The surface covered on this target, a GFA family protein from Sphingomonas, was a patch of loops, strands and helical segments where hydrophobic side chains mingled with charged ones. The binder was a nanobody, numbered here sequentially along its chain. All structures and outcomes came from computer prediction, and none from experiment.

Target sequence: MSVQGSCHCGRVRFSVPEMPREVKSCGCSICRKLGNLTAYCHPDDFKLAPESEAALSRYSHGDRMIALCFCATCGCSTHWHALPERFADCFPEGEAPRLGFNARLLDGFDAGAVQVIVTGGREG

Starting nanobody: EVQLVESGGGLVEAGGSLRLSCVASGLTSDSYGTAWFRQVPGQEREFVSHINLFIDFTYYADSVKGRFTISRDNAKNAMYLQMNELKPDDTAVYYCAATEDQFRGLARPEYADFWGQGTQVTVSS

Folding the sequences together gives this model.
């Protein structure tokens, strides 16, 4: 059965097919400030509640190949997705990027019960 | 000043293996996209492989799929290309490339911000 997730205030709600067994802790300049534990799925498997679309804000930077999504009210980072036109300029035809979601927002998520893979951990 | 230094090239018999390294200095914490390209004299640089750790994406040119593996060790500021089952057609100068934008893909040479000096790989028959 699907697993439900939400931001703190409840305005952004979503589901994914199953509880992830591994997540990434990314240390890049944006991710270390967000604090996400990221899991990935096909964009079609990430089901955003219809009313939640209006509750999201998006942030994009640099060449604007992806959008980082968060609740406009409570600020919880929820997911990121590719911006198709810019992404296609840089990648071969037919490649579909995965969607990244913040597993911390899933109901019943337990960071102690999943494998956490640390990436991008550049220490000055 | 950003510098990328390749090493690990050399002469190897067909069917053999080599591991290329690219050690970077001066990159920012946002330099998550790196790639390998190769060039035969008189030809354009050819894409070989790309890894972007932010979007968790690796990609290989069809000619090297299943034989080459790209990896990256951010703690060492190093990128690697493990090249197995080498063929004479793999003979080229191999270049590493990087971008300073974590969102950028590097499947095309014009998206690279920085290039290494290249390391020669020669595969004898």
């Amino acid at each position: 059965m699907s697993v439900q997730g939400s931001c703190h205030c409840g305005r952004v709600r979503f589901s994914v097919p199953e509880m992830p067994r591994e997540v990434k802790s990314c240390g890049c300049s944006i991710c270390r400030k967000l604090g996400n534990l990221t899991a990935y799925c096909h964009p079609d498997d990430f089901k955003l509640a219809p009313e939640s679309e209006a509750a999201l804000s998006r942030y994009s930077h640099g060449d604007r190949m992806i959008a980082l999504c968060f609740c406009a009210t409570c600020g919880c980072s929820t997911h990121w997705h590719a911006l198709p036109e810019r992404f296609a300029d840089c990648f071969p035809e037919g490649e579909a990027p995965r969607l990244g979601f913040n597993a911390r927002l899933l109901d019943g998520f337990d960071a102690g019960a999943v494998q956490v893979i640390v990436t991008g951990g550049r220490e000055g | 000043e950003v510098q990328l230094v390749e090493s690990g090239g050399g002469l190897v018999e067909a069917g053999g293996s080599l591991r290329l390294s690219c050690v970077a200095s001066g990159l920012t914490s946002d330099s998550y996209g790196t790639a390998w390209f190769r060039q035969v004299p008189g030809q354009e640089r050819e894409f070989v492989s790309h890894i972007n750790l932010f979007i968790d994406f690796t990609y290989y040119a069809d000619s090297v799929k299943g034989r080459f593996t790209i990896s990256r060790d951010n703690a060492k500021n190093a990128m690697y290309l493990q090249m197995n089952e080498l063929k004479p057609d793999d003979t080229a100068v191999y270049y590493c490339a990087a971008t300073e934008d974590q969102f950028r893909g590097l499947a095309r040479p014009e998206y690279a911000d920085f290039w290494g000096q290249g390391t020669q790989v020669t595969v004898s028959s």

Each mutant was compared with the parent sequence, the best design up to that point, and replaced it only if predicted to bind better.

## Gly105 to Arg

The binder's Gly105, in CDR3, only grazed the target's Met65, Cys90 and Phe91. If I had to sum up the swap's predicted effect in a word, it would be worse. The mutant had no reliable pose, perhaps because a long, charged side chain fitted poorly against these nonpolar neighbors.

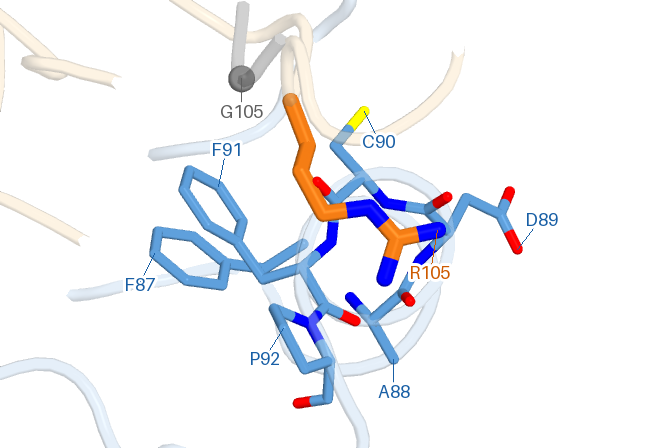
Gly105 to Arg, overlaid on the parent's pose near target Cys90 and Phe91, with the old side chain gray, the new one orange and target residues blue. In every panel, a dashed line is a polar contact in that particular model; the discussion ignores those that don't recur across predictions.

## Phe103 to Trp

Phe103 of CDR3 rested against the target's Ile30, His61 and Ile66. With tryptophan there, predicted binding stayed about flat. The pose shifted, and the larger ring left His61 while keeping both isoleucines and reaching the target's Cys31, Leu68 and Trp80. This hydrophobic patch apparently accepted either aromatic residue.

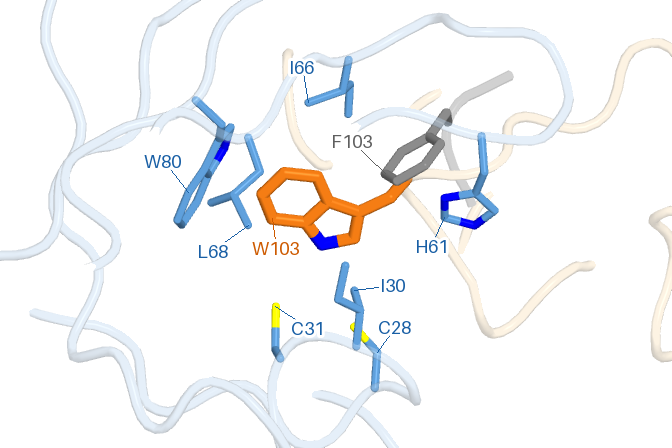
Phe103 to Trp among target Ile30, Cys31, His61, Ile66, Leu68 and Trp80.

## Asp30 to Asn

Asp30 of CDR1 hydrogen-bonded to the target's Ser29, including its backbone. Following the swap, the modelled complex showed impaired binding and no dependable pose. Asparagine is nearly the same shape, so the carboxylate, a stronger hydrogen-bond acceptor, probably mattered.

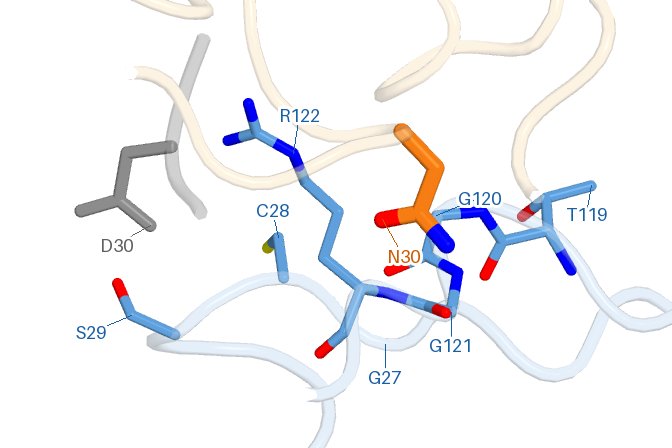
Asp30 to Asn, overlaid on the parent's pose near target Cys28 and Ser29.

## Asp56 to Arg, Asp101 to Arg and Arg108 to Leu

Asp56 of CDR2 formed salt bridges with the target's Lys24 and Arg98 and lay against its Tyr40. In CDR3, Asp101 hydrogen-bonded to the backbone of target Asp63, and Arg108 brushed target Asp89. In a word, the prediction was worse. No convincing pose emerged. Arginine between two positive target residues was a plausible problem, but the three swaps could not be separated.

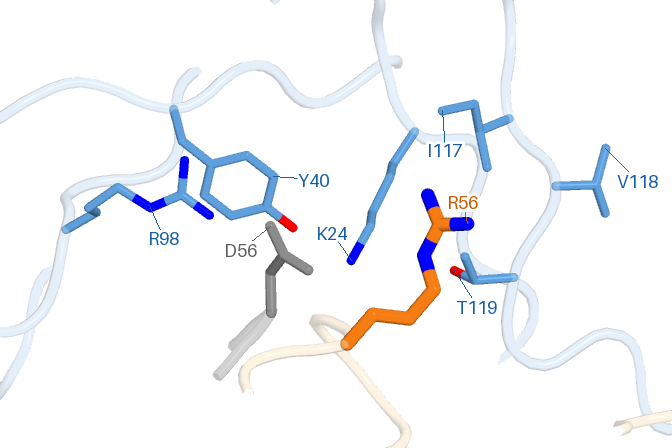
Asp56 to Arg, overlaid on the parent's pose near target Lys24, Tyr40 and Arg98.

## Asp30 to Lys

This mutant replaced the binder's hydrogen-bond partner for target Ser29 with lysine. Predicted binding went down, and the pose was uncertain. Lysine's side chain cannot accept hydrogen bonds, so this result, like the asparagine one, suggested a need for the carboxylate.

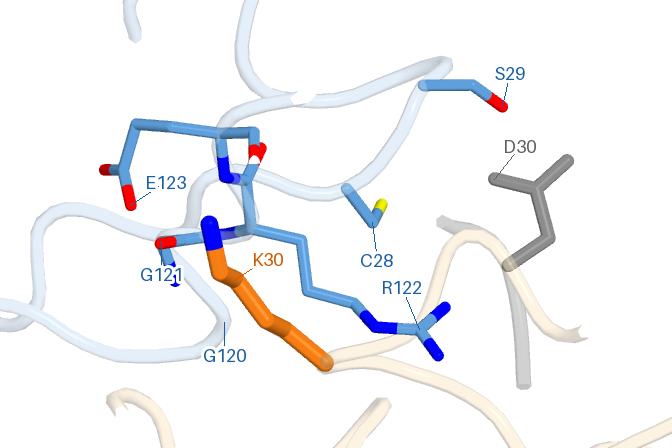
Asp30 to Lys, overlaid on the parent's pose near target Ser29 and Arg122.

## Tyr111 to Asp

Tyr111 of CDR3 leaned on the target's Asp89 and Cys90. Following the swap, the complex showed weaker computed binding, with no trustworthy pose. The new negative charge may have been repelled by Asp89.

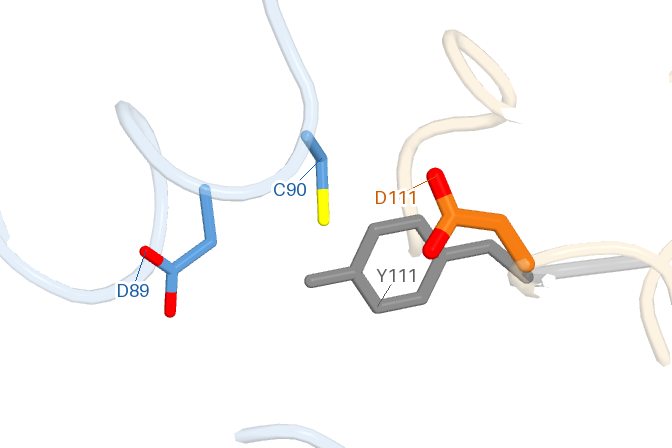
Tyr111 to Asp, overlaid on the parent's pose beside target Asp89 and Cys90.

## Tyr59 to Asn, Arg104 to Ala and Gly105 to Phe

The binder's Tyr59, in CDR2, lay against target Pro92 and Glu95. Its Arg104 formed a salt bridge with target Asp63, and Gly105 sat lightly by Met65, Cys90 and Phe91. The one-word verdict on predicted binding was worse. The mutant could not be placed reliably. Lost contacts or crowding by the new phenylalanine might have contributed, but no swap could be singled out.

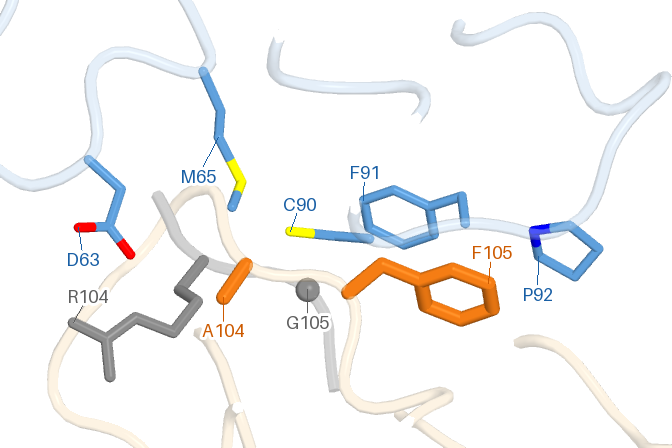
Gly105 to Phe and Arg104 to Ala, overlaid on the parent's pose near target Asp63, Met65, Cys90 and Phe91.

## Asp101 to Ile

The binder's Asp101 hydrogen-bonded to the backbone of target Asp63, despite sitting near that residue's negative charge. With isoleucine in its place, predicted binding fell and no firm pose remained. The hydrogen bond was probably worth more than the repulsion cost.

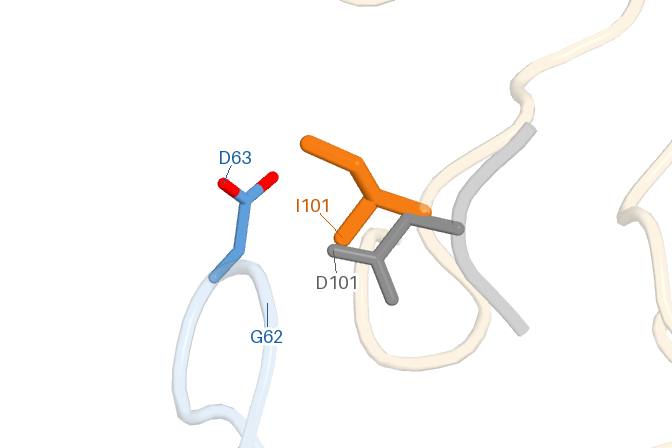
Asp101 to Ile, overlaid on the parent's pose beside target Gly62 and Asp63.

## Tyr111 to Glu

Glutamate replaced the binder's ring that rested on target Asp89 and Cys90. Afterward, the modelled complex showed impaired binding and an unreliable pose. Both acids had now fared alike, consistent with repulsion from Asp89, although both also removed the ring.

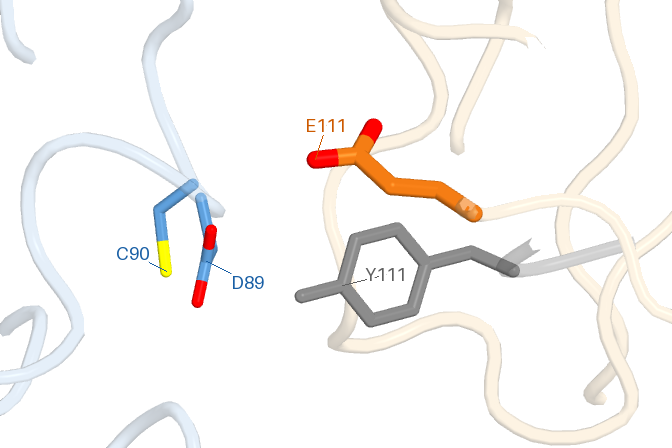
Tyr111 to Glu beside target Asp89 and Cys90.

## Tyr59 to Met

The binder's Tyr59 contacted target Pro92 and Glu95. Summed up in a word, the predicted effect of methionine was neutral. It made no lasting contact with the target, while the binder's Phe103 picked up target Trp80. The tyrosine's contacts seemed dispensable, or their loss was offset.

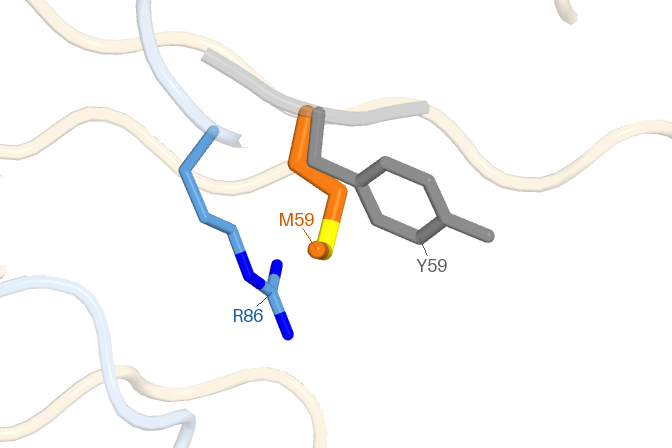
Tyr59 to Met near target Arg86, with the old binder overlaid on the new pose.

## Asp101 to Arg

Here arginine alone replaced the aspartate that bonded to the backbone of target Asp63. Computed binding went down, leaving no credible pose. Opposite charges might have attracted, but arginine, like isoleucine, lacks a side-chain acceptor, which again pointed to the backbone bond. This swap could by itself have accounted for the earlier triple mutant containing it.

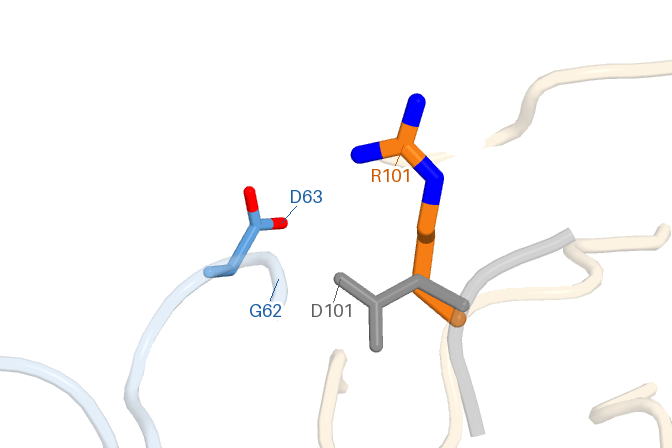
Asp101 to Arg, overlaid on the parent's pose beside target Gly62 and Asp63.

## Leu27 to Arg

Leu27 of CDR1 made only glancing contact with the target's Arg122. Following the swap, the complex showed poorer predicted binding and no settled pose. So faint a contact explained little, though charge repulsion or a disturbed CDR1 was possible.

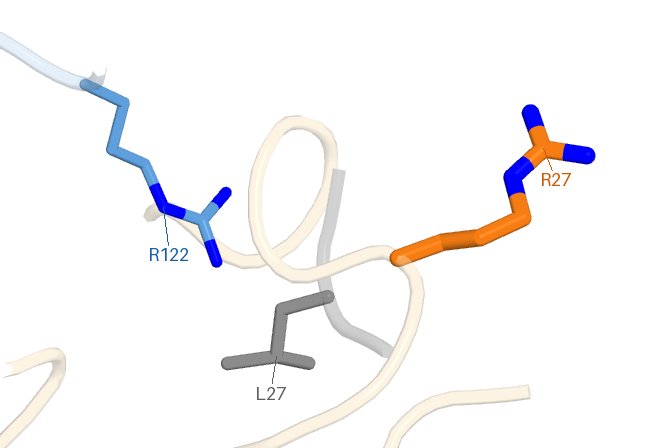
Leu27 to Arg, overlaid on the parent's pose near target Arg122.

## Tyr32 to Asn, Gln102 to Pro and Arg104 to Ser

Tyr32 of CDR1 lay against the target's Cys26, Cys28 and Gly120, hydrogen-bonding to the backbone of the last two. In CDR3, Gln102 skimmed target Cys28, Ser29 and Ile30, and Arg104 paired with target Asp63. In a word, the prediction was better, and this mutant became the parent sequence.

Asn32 kept only faint contacts, Pro102 settled against Cys28, and Ser104 held Asp63 through a hydrogen bond instead of a salt bridge. Proline may have stiffened CDR3 in a useful shape, but the credit belonged to the three swaps together.

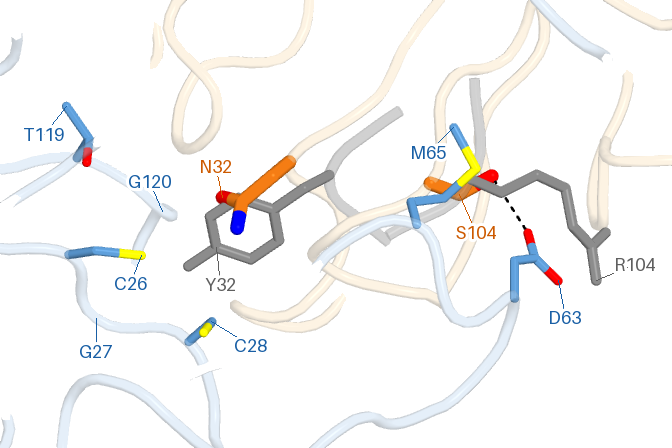
Tyr32 to Asn and Arg104 to Ser near target Cys26, Cys28, Asp63 and Gly120.

## Gly105 to Arg in the new parent

The binder's Gly105 still only grazed target Met65, Cys90 and Phe91. With arginine there, predicted binding dropped sharply, and the pose was again unreliable. The same direction in two parents suggested a local mismatch of size or charge.

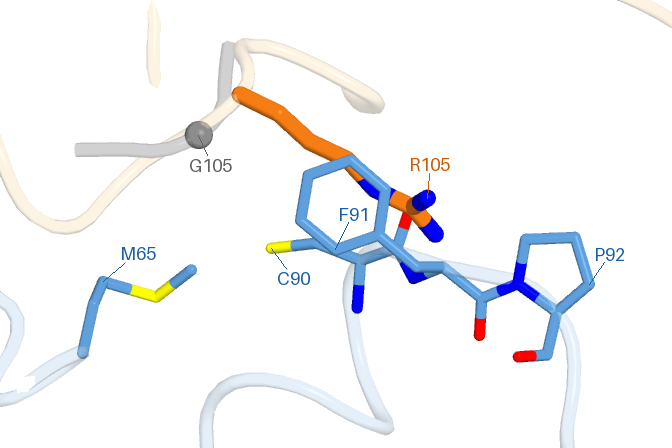
Gly105 to Arg, overlaid on the parent's pose near target Met65, Cys90 and Phe91.

## Gly105 to Asn

Asparagine replaced the same lightly engaged glycine. Following this swap, the modelled complex showed improved binding, and the mutant became the parent sequence.

Asn105 nestled against target Met65 and Cys90 and hydrogen-bonded to the Cys90 backbone. The binder's Phe103 gained a backbone bond with Met65, while its His50 and Phe57 lost touch with target Phe91. A compact, neutral amide apparently filled a space that did not suit arginine.

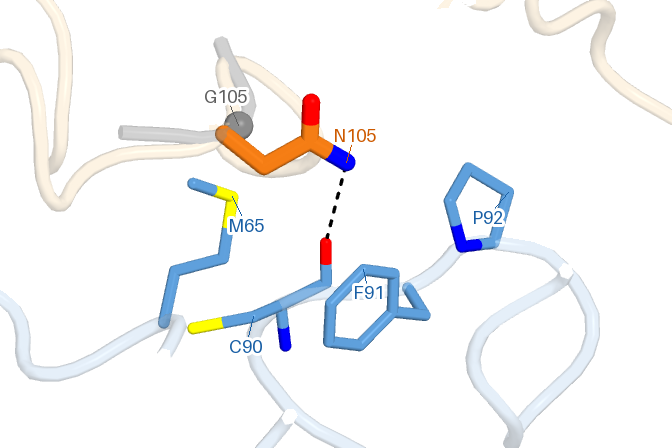
Gly105 to Asn among target Met65, Cys90, Phe91 and Pro92.

## Tyr111 to Ser

By now, the binder's Tyr111 rested on target Asp63 and Asp89 and hydrogen-bonded to target Arg86. My one-word summary of the predicted effect was better, and the swap was carried forward.

Ser111 barely reached Asp63, and the binder's Asp101 no longer sat close to that residue's charge. Removing the ring may have let CDR3 relax. Since serine helped, the earlier losses with acids probably reflected their charge, though those were tested in a different parent.

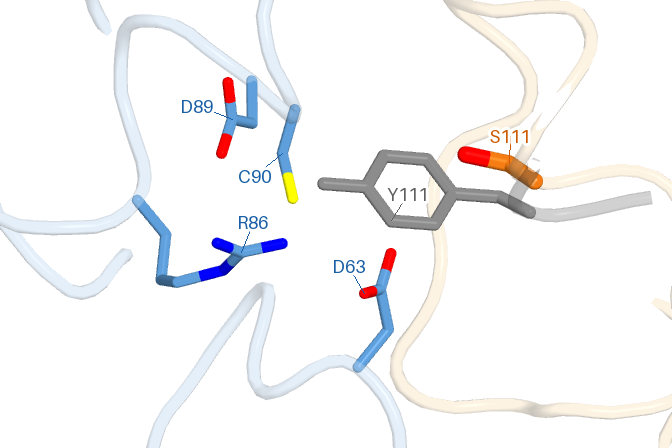
Tyr111 to Ser near target Asp63, Arg86 and Asp89.

## Phe54 to Leu

Phe54 of CDR2 pressed against the target's Cys31, Ile66 and Trp80. With leucine there, predicted binding went down. Leu54 kept those neighbors, reached target Cys28 and made a backbone hydrogen bond to target Tyr40. Elsewhere some contacts formed, but the binder lost those from Phe47 to Pro92, Lys65 to Glu93 and Ser104 to Asp63. The flat ring may have seated the whole binder better.

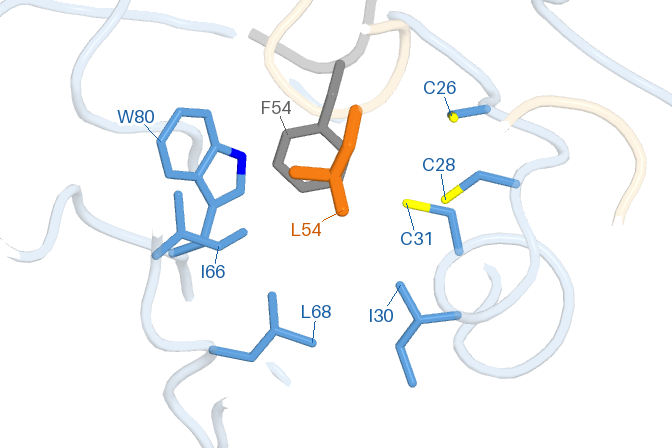
Phe54 to Leu among target Cys28, Cys31, Ile66 and Trp80.

## Ser29 to Trp

The binder's Ser29, in CDR1, hydrogen-bonded to the backbone of target Gly27. Following the swap, the complex showed impaired predicted binding. Trp29 found no stable partner, and the pose shifted. The binder's Asp30 and Ser31 reached target Thr119, but its Phe54 lost Cys31, Ile55 lost Met65 and Phe47 lost Pro92. The bulky ring probably gave up a useful hydrogen bond and unsettled the fit.

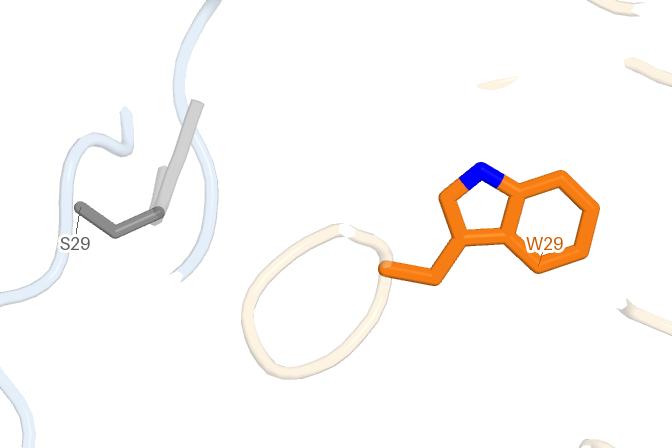
Ser29 to Trp, with the old binder overlaid on the new pose and no target residue near enough to draw.

## What the predictions favored

The best design carried Tyr32 to Asn, Gln102 to Pro, Arg104 to Ser, Gly105 to Asn and Tyr111 to Ser. It was predicted to bind far better than the starting nanobody, with moderate confidence in the modelled interface.

Final nanobody: EVQLVESGGGLVEAGGSLRLSCVASGLTSDSNGTAWFRQVPGQEREFVSHINLFIDFTYYADSVKGRFTISRDNAKNAMYLQMNELKPDDTAVYYCAATEDPFSNLARPESADFWGQGTQVTVSS

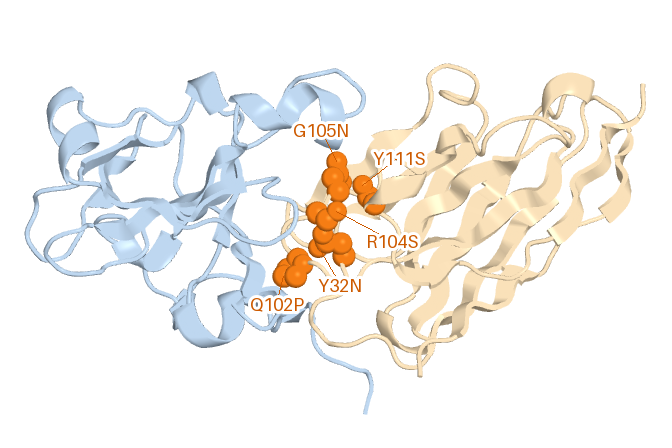
The final complex, with the target pale blue, the binder pale orange and side chains that differ from the start as orange spheres.

The predictions favored aromatic rings on the hydrophobic patch around target Ile30, Cys31, Ile66 and Trp80: phenylalanine over leucine at binder position 54, and either phenylalanine or tryptophan at 103. Around these, they favored short polar side chains bonding to the target's backbone, with binder Ser29 on Gly27, Asp30 on Ser29, Asp101 on Asp63 and Asn105 on Cys90. The binder's Asp56 kept its salt bridges to target Lys24 and Arg98, though it was never changed alone. Serine was preferred at 111, and Asn32, Pro102 and Ser104 were supported only as a set.

The changes to avoid, by these predictions, were removing the carboxylate at binder position 30 or 101, placing an acid at 111, introducing arginine at 27 or 105, and putting a bulky ring at 29.